The target was a phage head-tail joining protein, of the kind that helps connect a virus's capsid to its tail. Its binding site combined a patch of strands with nearby loops, including an acidic stretch near the C-terminus.

Target sequence: MKFLKRPYTIRRYSAPVYVRGYSTIPYEDITLPMDVQTLEDATVTTPDGTESVQRLKVFCDYEIKVEDEGKQQKSDRLWYQGKWFDCKSSRLSENTPLRHYTATFVQCLKQDQGPGPGEEEKGEEETADESGGS

Starting antibody Fv: VH: EVQLVQSGAEVKKPGASVKVSCKASGYTFTKYLHHWVRQAPGQGLEWIGYILAKVGFTTYRRKFQGRVTMTADTSTSTVYMELSSLRSEDTAVYYCARDVIGSMRFVYWGQGTLVTVSS VL: DVQVTQSPSSLSASVGDRVTITCRSSQSISGSISNYLSSWYLHKPGKAPQLLIYEASKRASGVPDRFSGSGSGTDFTLTISSLQPEDFATYYCQQDYDGEATFGQGTKVEIK

This is the structural model for those sequences.
């Protein structure tokens, strides 16, 4: 299979920030060349029923970050065809002349979808569990 | 305000090379793709390729592969397109344009640079 | 090799006329990698191209209501509902296919 890299945007989060009455998660939108290939859809069972979600296999020369609960770090999110996808795995391959990351992304559930990347490279998201008024 | 300002007109002989610059301002230079598009006299618009300045990633239309080189200088927010082995049919106005987040949607354009290749 | 063909290549019209320009991909590429919709540009001599329509039907900022777009798949249409004197120009459709932009050959609109 021939790898065909194109520019895609990931949203990279940092640790949550607690502001008076509110909690937010800062992020940076980063455009990187990636080869994005579709995989068979997965089925996710929630308390409300079953959702079908798309899965992606991604090849990238640059680091793709998974969730790290020890550092309070959310996984990278990928904007693909009008939807956000969460990174579920990322593996560094160093056994070849070309160092690269292979990652799997899964479409975010409908409740976790939102607006795509804007003109600004940085922003914040409010946390639903930690906001002072929710 | 988003601006793309290109270098001035060039006159070249066949077989020479030309390097056109495009200086960006008013936005985060490394977040966007910068494309080059040309128009020869009496002809339509022709896409040449793009560069992602953050990492120097390029894609060129096949007919230009081997003759075009795109580079970027992030310290000056400037992209360059170099076209070598010039022929008379390379006479054209060359435009740089900014892509909106990889959408192939060219909202902002430079003013154009006339490159004339004549013997 | 994907080609994008506009029709007509040129036309003459009067102020107030309704003008329709079509754009069609000459080939489909098996296993489509991109589903980007057609964009439309206005181009006048001595000026940079101006984006009018993106994603088939969305007007770019500052573009008058008389410009509209429609279509899907390989067939797209630009309509100017009431031609104005400043609309004399060459119009280009542009499609993204296989990671490359391809412009149509252009449609020259001349005011009678």
């Amino acid at each position: 299979m021939k790898f065909l890299k194109r520019p895609y945007t990931i949203r990279r989060y940092s640790a949550p920030v607690y502001v008076r009455g509110y909690s937010t998660i800062p992020y940076e939108d980063i455009t990187l060349p990636m080869d994005v290939q579709t995989l068979e859809d997965a089925t996710v069972t929630t308390p409300d029923g079953t959702e079908s979600v798309q899965r992606l296999k991604v090849f990238c020369d640059y680091e793709i970050k998974v969730e790290d609960e020890g550092k309070q770090q959310k996984s990278d999110r990928l904007w693909y065809q009008g939807k956000w996808f969460d990174c579920k795995s990322s593996r560094l391959s160093e056994n070849t002349p070309l160092r690269h990351y292979t990652a799997t992304f899964v479409q975010c559930l409908k409740q976790d979808q939102g607006p795509g990347p804007g003109e600004e490279e940085k922003g914040e998201e409010e946390t639903a569990d930690e906001s002072g008024g929710s | 305000e988003v601006q793309l300002v290109q270098s001035g007109a060039e006159v070249k002989k066949p077989g020479a090379s030309v390097k056109v610059s495009c200086k960006a301002s008013g936005y985060t230079f490394t977040k966007y793709l910068h494309h080059w598009v040309r128009q020869a006299p009496g002809q339509g618009l022709e896409w040449i390729g793009y560069i992602l300045a953050k990492v120097g990633f390029t894609t060129y239309r096949r007919k230009f592969q081997g003759r075009v080189t795109m580079t970027a200088d992030t310290s000056t927010s400037t992209v360059y397109m170099e076209l070598s082995s010039l022929r008379s049919e390379d006479t054209a106005v060359y435009y740089c344009a900014r892509d909106v987040i990889g959408s192939m949607r060219f909202v902002y354009w430079g003013q154009g640079t006339l490159v004339t290749v004549s013997s | 090799d994907v080609q994008v063909t506009q029709s007509p290549s040129s036309l003459s019209a009067s102020v107030g006329d309704r003008v329709t320009i079509t754009c069609r991909s000459s080939q489909s590429i098996s296993g489509s990698i991109s589903n980007y919709l057609s964009s439309w540009y206005l181009h006048k001599p001595g000026k940079a191209p101006q984006l009018l329509i993106y994603e088939a039907s969305k007007r770019a900022s500052g573009v008058p209501d008389r410009f509209s777009g429609s279509g899907s798949g390989t067939d797209f249409t630009l309509t100017i509902s009431s031609l104005q004197p400043e609309d004399f120009a060459t119009y280009y459709c542009q499609q993204d296919y296989d990671g490359e932009a391809t412009f149509g050959q252009g449609t020259k609109v001349e005011i009678k």

Nothing here was measured: structures and binding outcomes alike were computed. Numbering runs sequentially along each chain, and residues without a heavy-chain or light-chain label belong to the target.

Initially, heavy-chain L33 and Y50 rested on P7, while heavy-chain L52, V55 and F57 surrounded P33. Salt bridges joined heavy-chain R98 to E119 and light-chain D98 to R6.

## Design 1: Aromatics in two loops

The variant with heavy-chain K54→W, V55→Y and I101→Y was predicted to bind more weakly than the starting design. Both tyrosines broadened their contacts, but the tryptophan lost the lysine's hold on L32. The pose shifted, breaking hydrogen bonds to E119 and E121 and bringing light-chain E55 near the like-charged E119. Those costs may have outweighed a new bridge from light-chain K58 to E119.

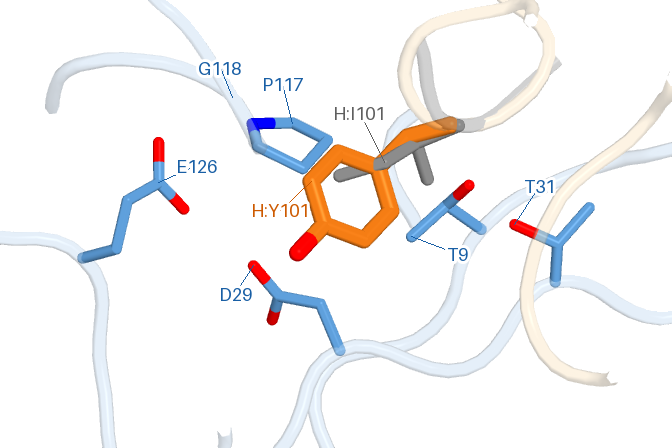
Heavy-chain I101→Y near T9, D29 and P117, with the old binder overlaid on the new pose (old side chain gray, new orange, target blue). Each close-up shows one of several predicted models, with close polar atoms joined by dashes; the text goes by what most predictions agree on, which may be fewer bonds.

## Design 2: Two prolines

Following heavy-chain L33→P and G56→P, modelled binding weakened. The first proline kept P7 and added T31; the second, like the glycine, made no lasting contact. The binder shifted, gaining a salt bridge to E28 but losing packing against K5 and E121, perhaps because proline constrained the loops.

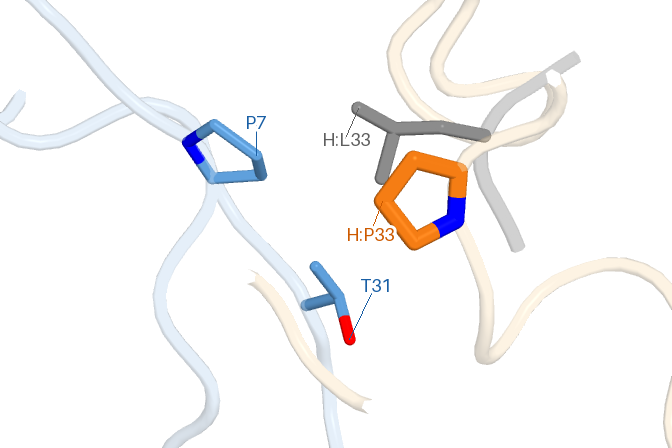
Heavy-chain L33→P beside P7 and T31.

## Design 3: Moving charges

Predicted affinity fell sharply with heavy-chain K31→Y and F57→D plus light-chain D98→S. The original residues had held E120 and E121, K5 and P33, and R6, respectively. No reliable pose emerged, though replacing an aromatic contact with a charge while removing a salt bridge was plausibly costly.

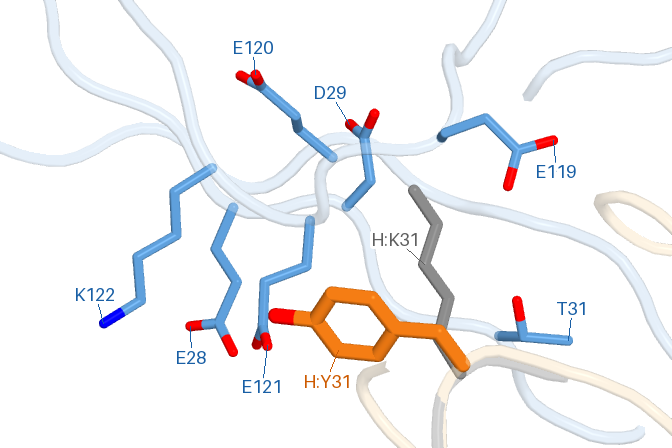
Heavy-chain K31→Y near E120 and E121, overlaid on the earlier pose.

## Design 4: Lysine and asparagine

Once heavy-chain L33→K and light-chain G99→N were made, the expected grip was far looser. The leucine had covered P7, and the glycine had grazed R6. The variant could not be placed confidently; lysine may have been a poor neighbor for a nonpolar proline beside positive residues.

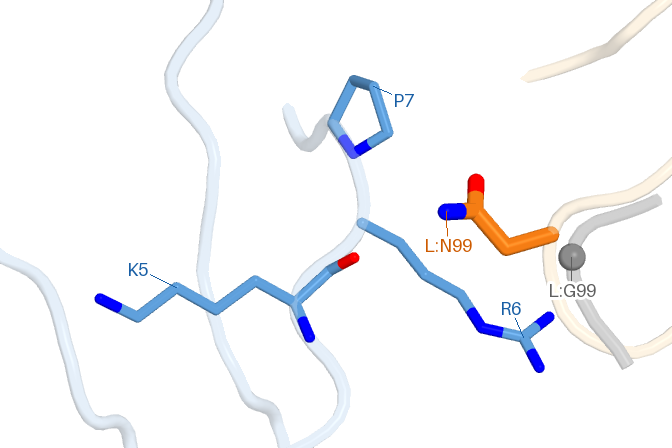
Light-chain G99→N near K5, R6 and P7, overlaid on the earlier pose.

## Design 5: The edges of the site

The variant with heavy-chain K54→L and light-chain I33→N was predicted to bind more strongly, replacing the starting design as the incumbent. The leucine only brushed T31 and L32, where lysine had packed against L32. The asparagine skimmed Q81, as isoleucine had, and heavy-chain R98 lost its bridge to E119. These contacts did not explain the gain.

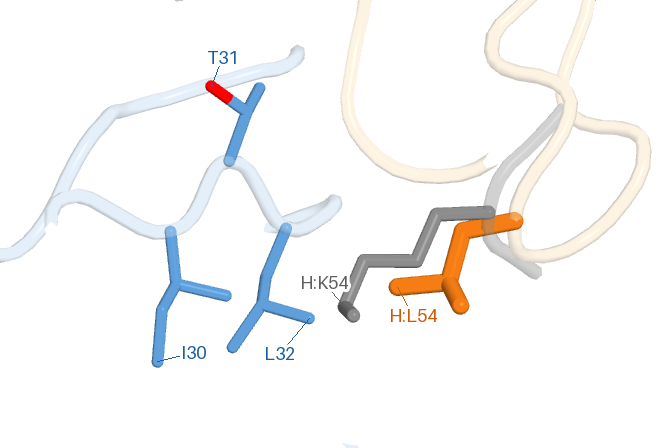
Heavy-chain K54→L beside I30, T31 and L32.

## Design 6: Changes across three loops

Following heavy-chain I101→L with light-chain L37→N and A101→I, computed binding strengthened, and all three replacements were carried forward. In CDR-H3, leucine kept the backbone hydrogen bond to T9 but packed against P117 instead of T9 and D29. Light-chain N37 just reached Q81, while light-chain position 101 remained off the target.

Elsewhere, heavy-chain R98 regained E119, heavy-chain Y108 settled against that same glutamate, and light-chain Y36 met Q81. The benefit may therefore have come through neighboring residues, though no single replacement could be credited.

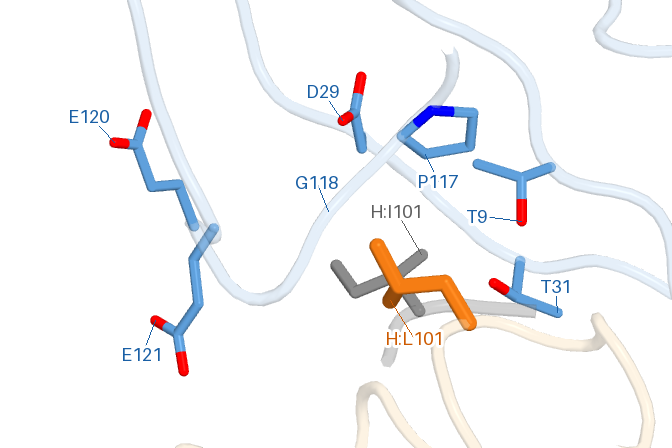
Heavy-chain I101→L among T9, D29 and P117.

## Design 7: Two aspartates and an isoleucine

Predicted affinity dropped far below the incumbent's with heavy-chain D99→N plus light-chain I29→L and D96→Y. Of the original residues, only light-chain D96 had steadily engaged the target, through a salt bridge to R6 that tyrosine could not make. Without a trustworthy pose, the cause remained uncertain.

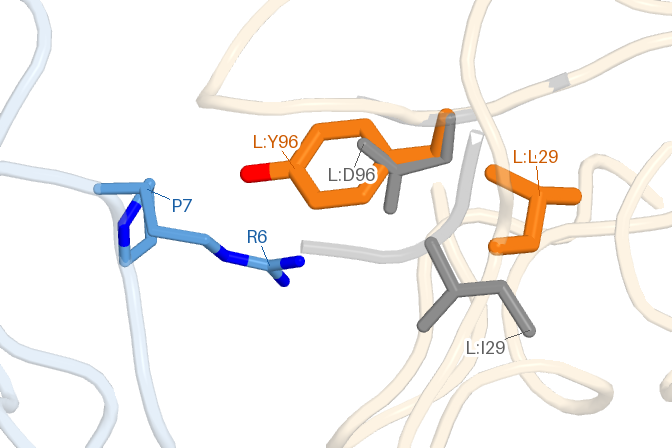
Light-chain D96→Y and I29→L with R6 and P7, overlaid on the earlier pose.

## Design 8: Across the heavy-chain loops

With heavy-chain T28→H, V55→S and R98→Y in place, the binder was expected to hold much more loosely. Threonine had hydrogen-bonded to E121, valine had lain against P33 and Y62, and arginine had paired with E119. No dependable pose resulted, possibly because polar and hydrophobic anchors were disturbed together.

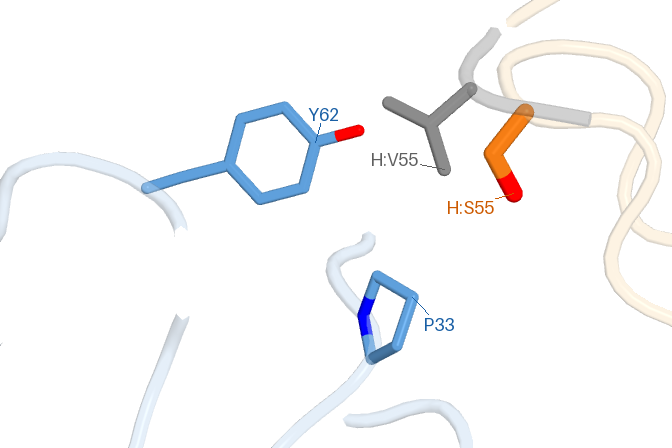
Heavy-chain V55→S with P33 and Y62.

## Design 9: Around P7

The heavy-chain Y27→L, L33→F and Y50→R variant was predicted to bind far more weakly. Heavy-chain Y27 had scarcely reached E121, but the other two residues had both packed against P7. The new arrangement was unresolved; extra bulk and positive charge may have suited that proline's surroundings poorly.

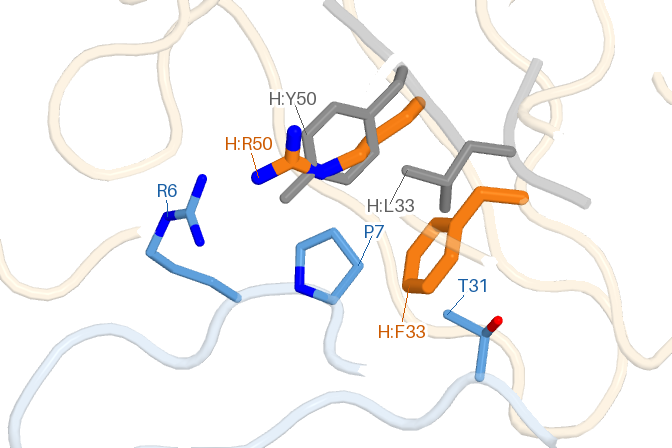
Heavy-chain L33→F and Y50→R with R6, P7 and T31.

## Design 10: Methionine and arginine

Following heavy-chain V55→M and Y108→R, modelled binding was much weaker. Methionine retained valine's contacts with P33 and Y62. Arginine exchanged tyrosine's hydrogen bond and packing at E119 for a salt bridge, and contacts with D29 and P117 appeared elsewhere. Nothing in these apparently favorable contacts accounted for the decline.

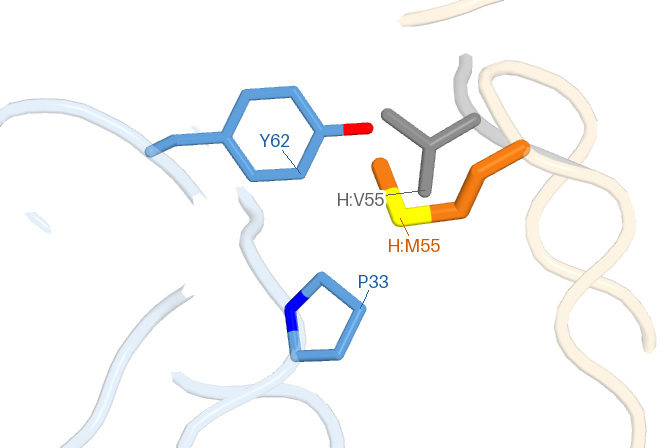
Heavy-chain V55→M beside P33 and Y62.

## Design 11: Both CDR3 loops

Predicted affinity stayed about level with heavy-chain S103→G plus light-chain D96→Y and Y97→L, so the incumbent remained. The new tyrosine merely grazed R6 and P7, and the other two positions stayed out of contact. The pose shifted and lost bonds to E119 and E121, but light-chain D98 took over the R6 salt bridge, perhaps compensating.

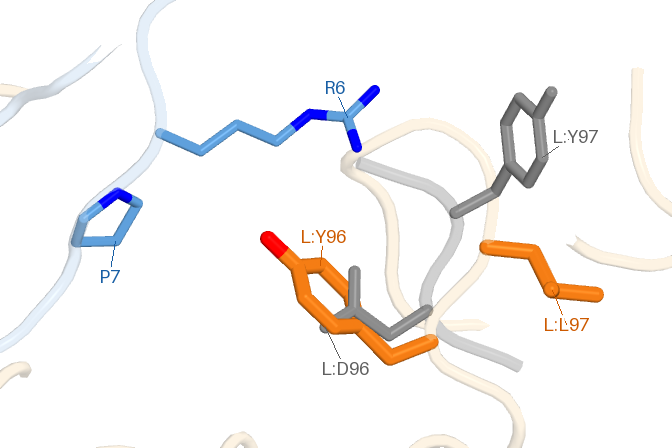
Light-chain D96→Y and Y97→L with R6 and P7.

## Design 12: Leucine and phenylalanine in CDR-L1

Once light-chain I29→L and S38→F were made, the expected grip roughly matched the incumbent's, and neither was kept. Leucine newly brushed Q81, while phenylalanine, like serine, found no steady partner. The pose moved and shed contacts with E119 and E121, leaving the tie unexplained.

Both light-chain replacements from design 7 had now been tolerated in other combinations. That cast suspicion on heavy-chain D99→N, although it was never tested alone.

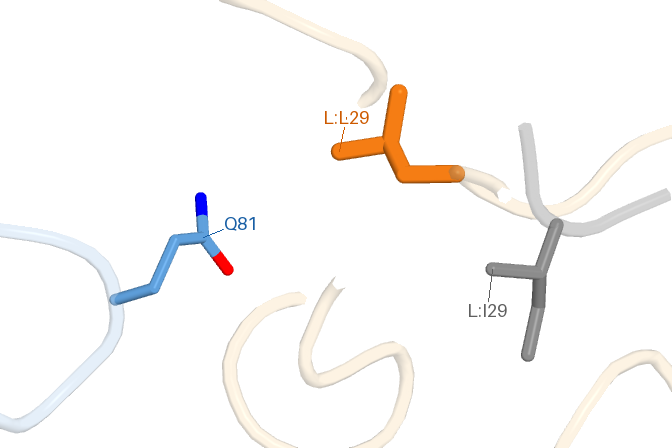
Light-chain I29→L near Q81, with the old binder overlaid on the new pose.

## Design 13: Relocating a tyrosine

The light-chain G31→V, Y36→L and N37→Y variant was predicted to bind less strongly than the incumbent. Light-chain Y36 had hydrogen-bonded to W79 and covered Q81 and G82; leucine, lacking the ring and hydroxyl, kept only Q81. The new tyrosine next door hardly reached Q81, suggesting that the ring's placement mattered. Valine added no contact, and heavy-chain Y108 lost its packing against E119.

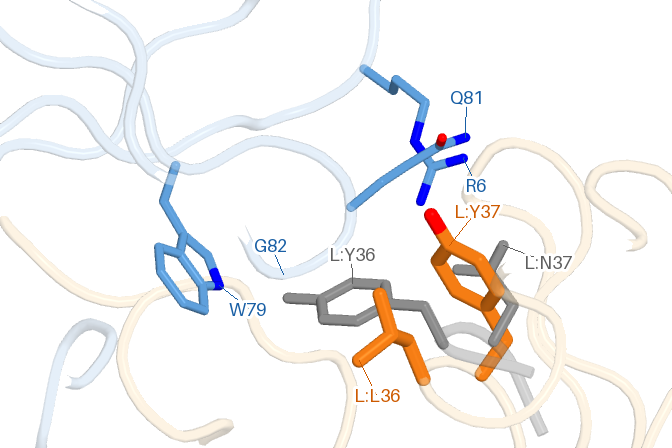
Light-chain Y36→L and N37→Y with W79, Q81 and G82.

## Design 14: Methionine and two amides

Following heavy-chain V55→M, T58→Q and Y108→N, computed binding was far weaker. Methionine added L32 to valine's contacts and glutamine stayed clear of the target, but asparagine lost tyrosine's hold on E119. The shifted pose gained contacts at T9, D29 and P117 while losing further bonds to E119 and E121. As in design 10, heavy-chain V55 and Y108 changed together, so their effects could not be separated.

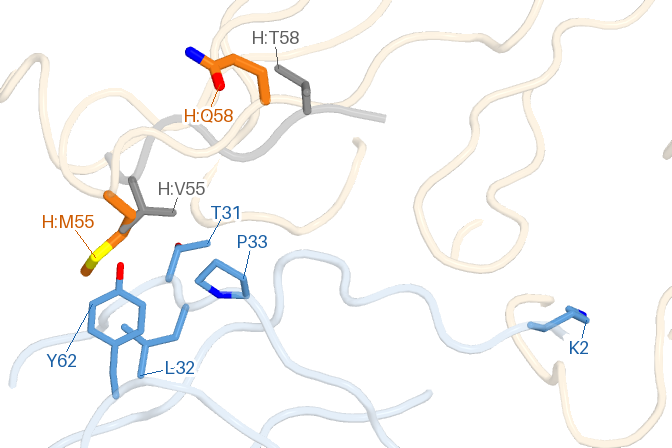
Heavy-chain V55→M and T58→Q with L32, P33 and Y62.

## The resulting binder

Design 6 was the best overall, with far stronger predicted binding than the start and a moderately confident interface. It carried heavy-chain K54→L and I101→L, and light-chain I33→N, L37→N and A101→I.

Final sequence: VH: EVQLVQSGAEVKKPGASVKVSCKASGYTFTKYLHHWVRQAPGQGLEWIGYILALVGFTTYRRKFQGRVTMTADTSTSTVYMELSSLRSEDTAVYYCARDVLGSMRFVYWGQGTLVTVSS VL: DVQVTQSPSSLSASVGDRVTITCRSSQSISGSNSNYNSSWYLHKPGKAPQLLIYEASKRASGVPDRFSGSGSGTDFTLTISSLQPEDFATYYCQQDYDGEITFGQGTKVEIK

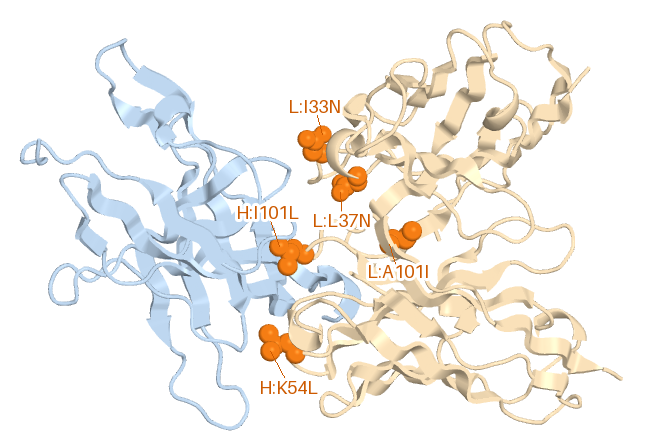
The final complex, with the target pale blue, the binder pale orange and the replaced side chains as orange spheres.

The predictions favored a nonpolar center: heavy-chain L33, Y50 and M104 against P7, and heavy-chain L52, V55 and F57 around P33, with heavy-chain L101 spanning T9 and P117. Around it they favored polar partners, namely heavy-chain R98, Y32 and Y108 for E119, heavy-chain T28 for E121, and a CDR-L3 aspartate for R6. The W79–G82 stretch suited a tyrosine at light-chain position 36, with light-chain N33 alongside Q81.

Because replacements always came in groups, the cautions were tentative. The predictions disfavored designs that put charge into the nonpolar center, added prolines or several large aromatics to the heavy-chain loops, or replaced heavy-chain V55 and Y108 together, even when new contacts appeared.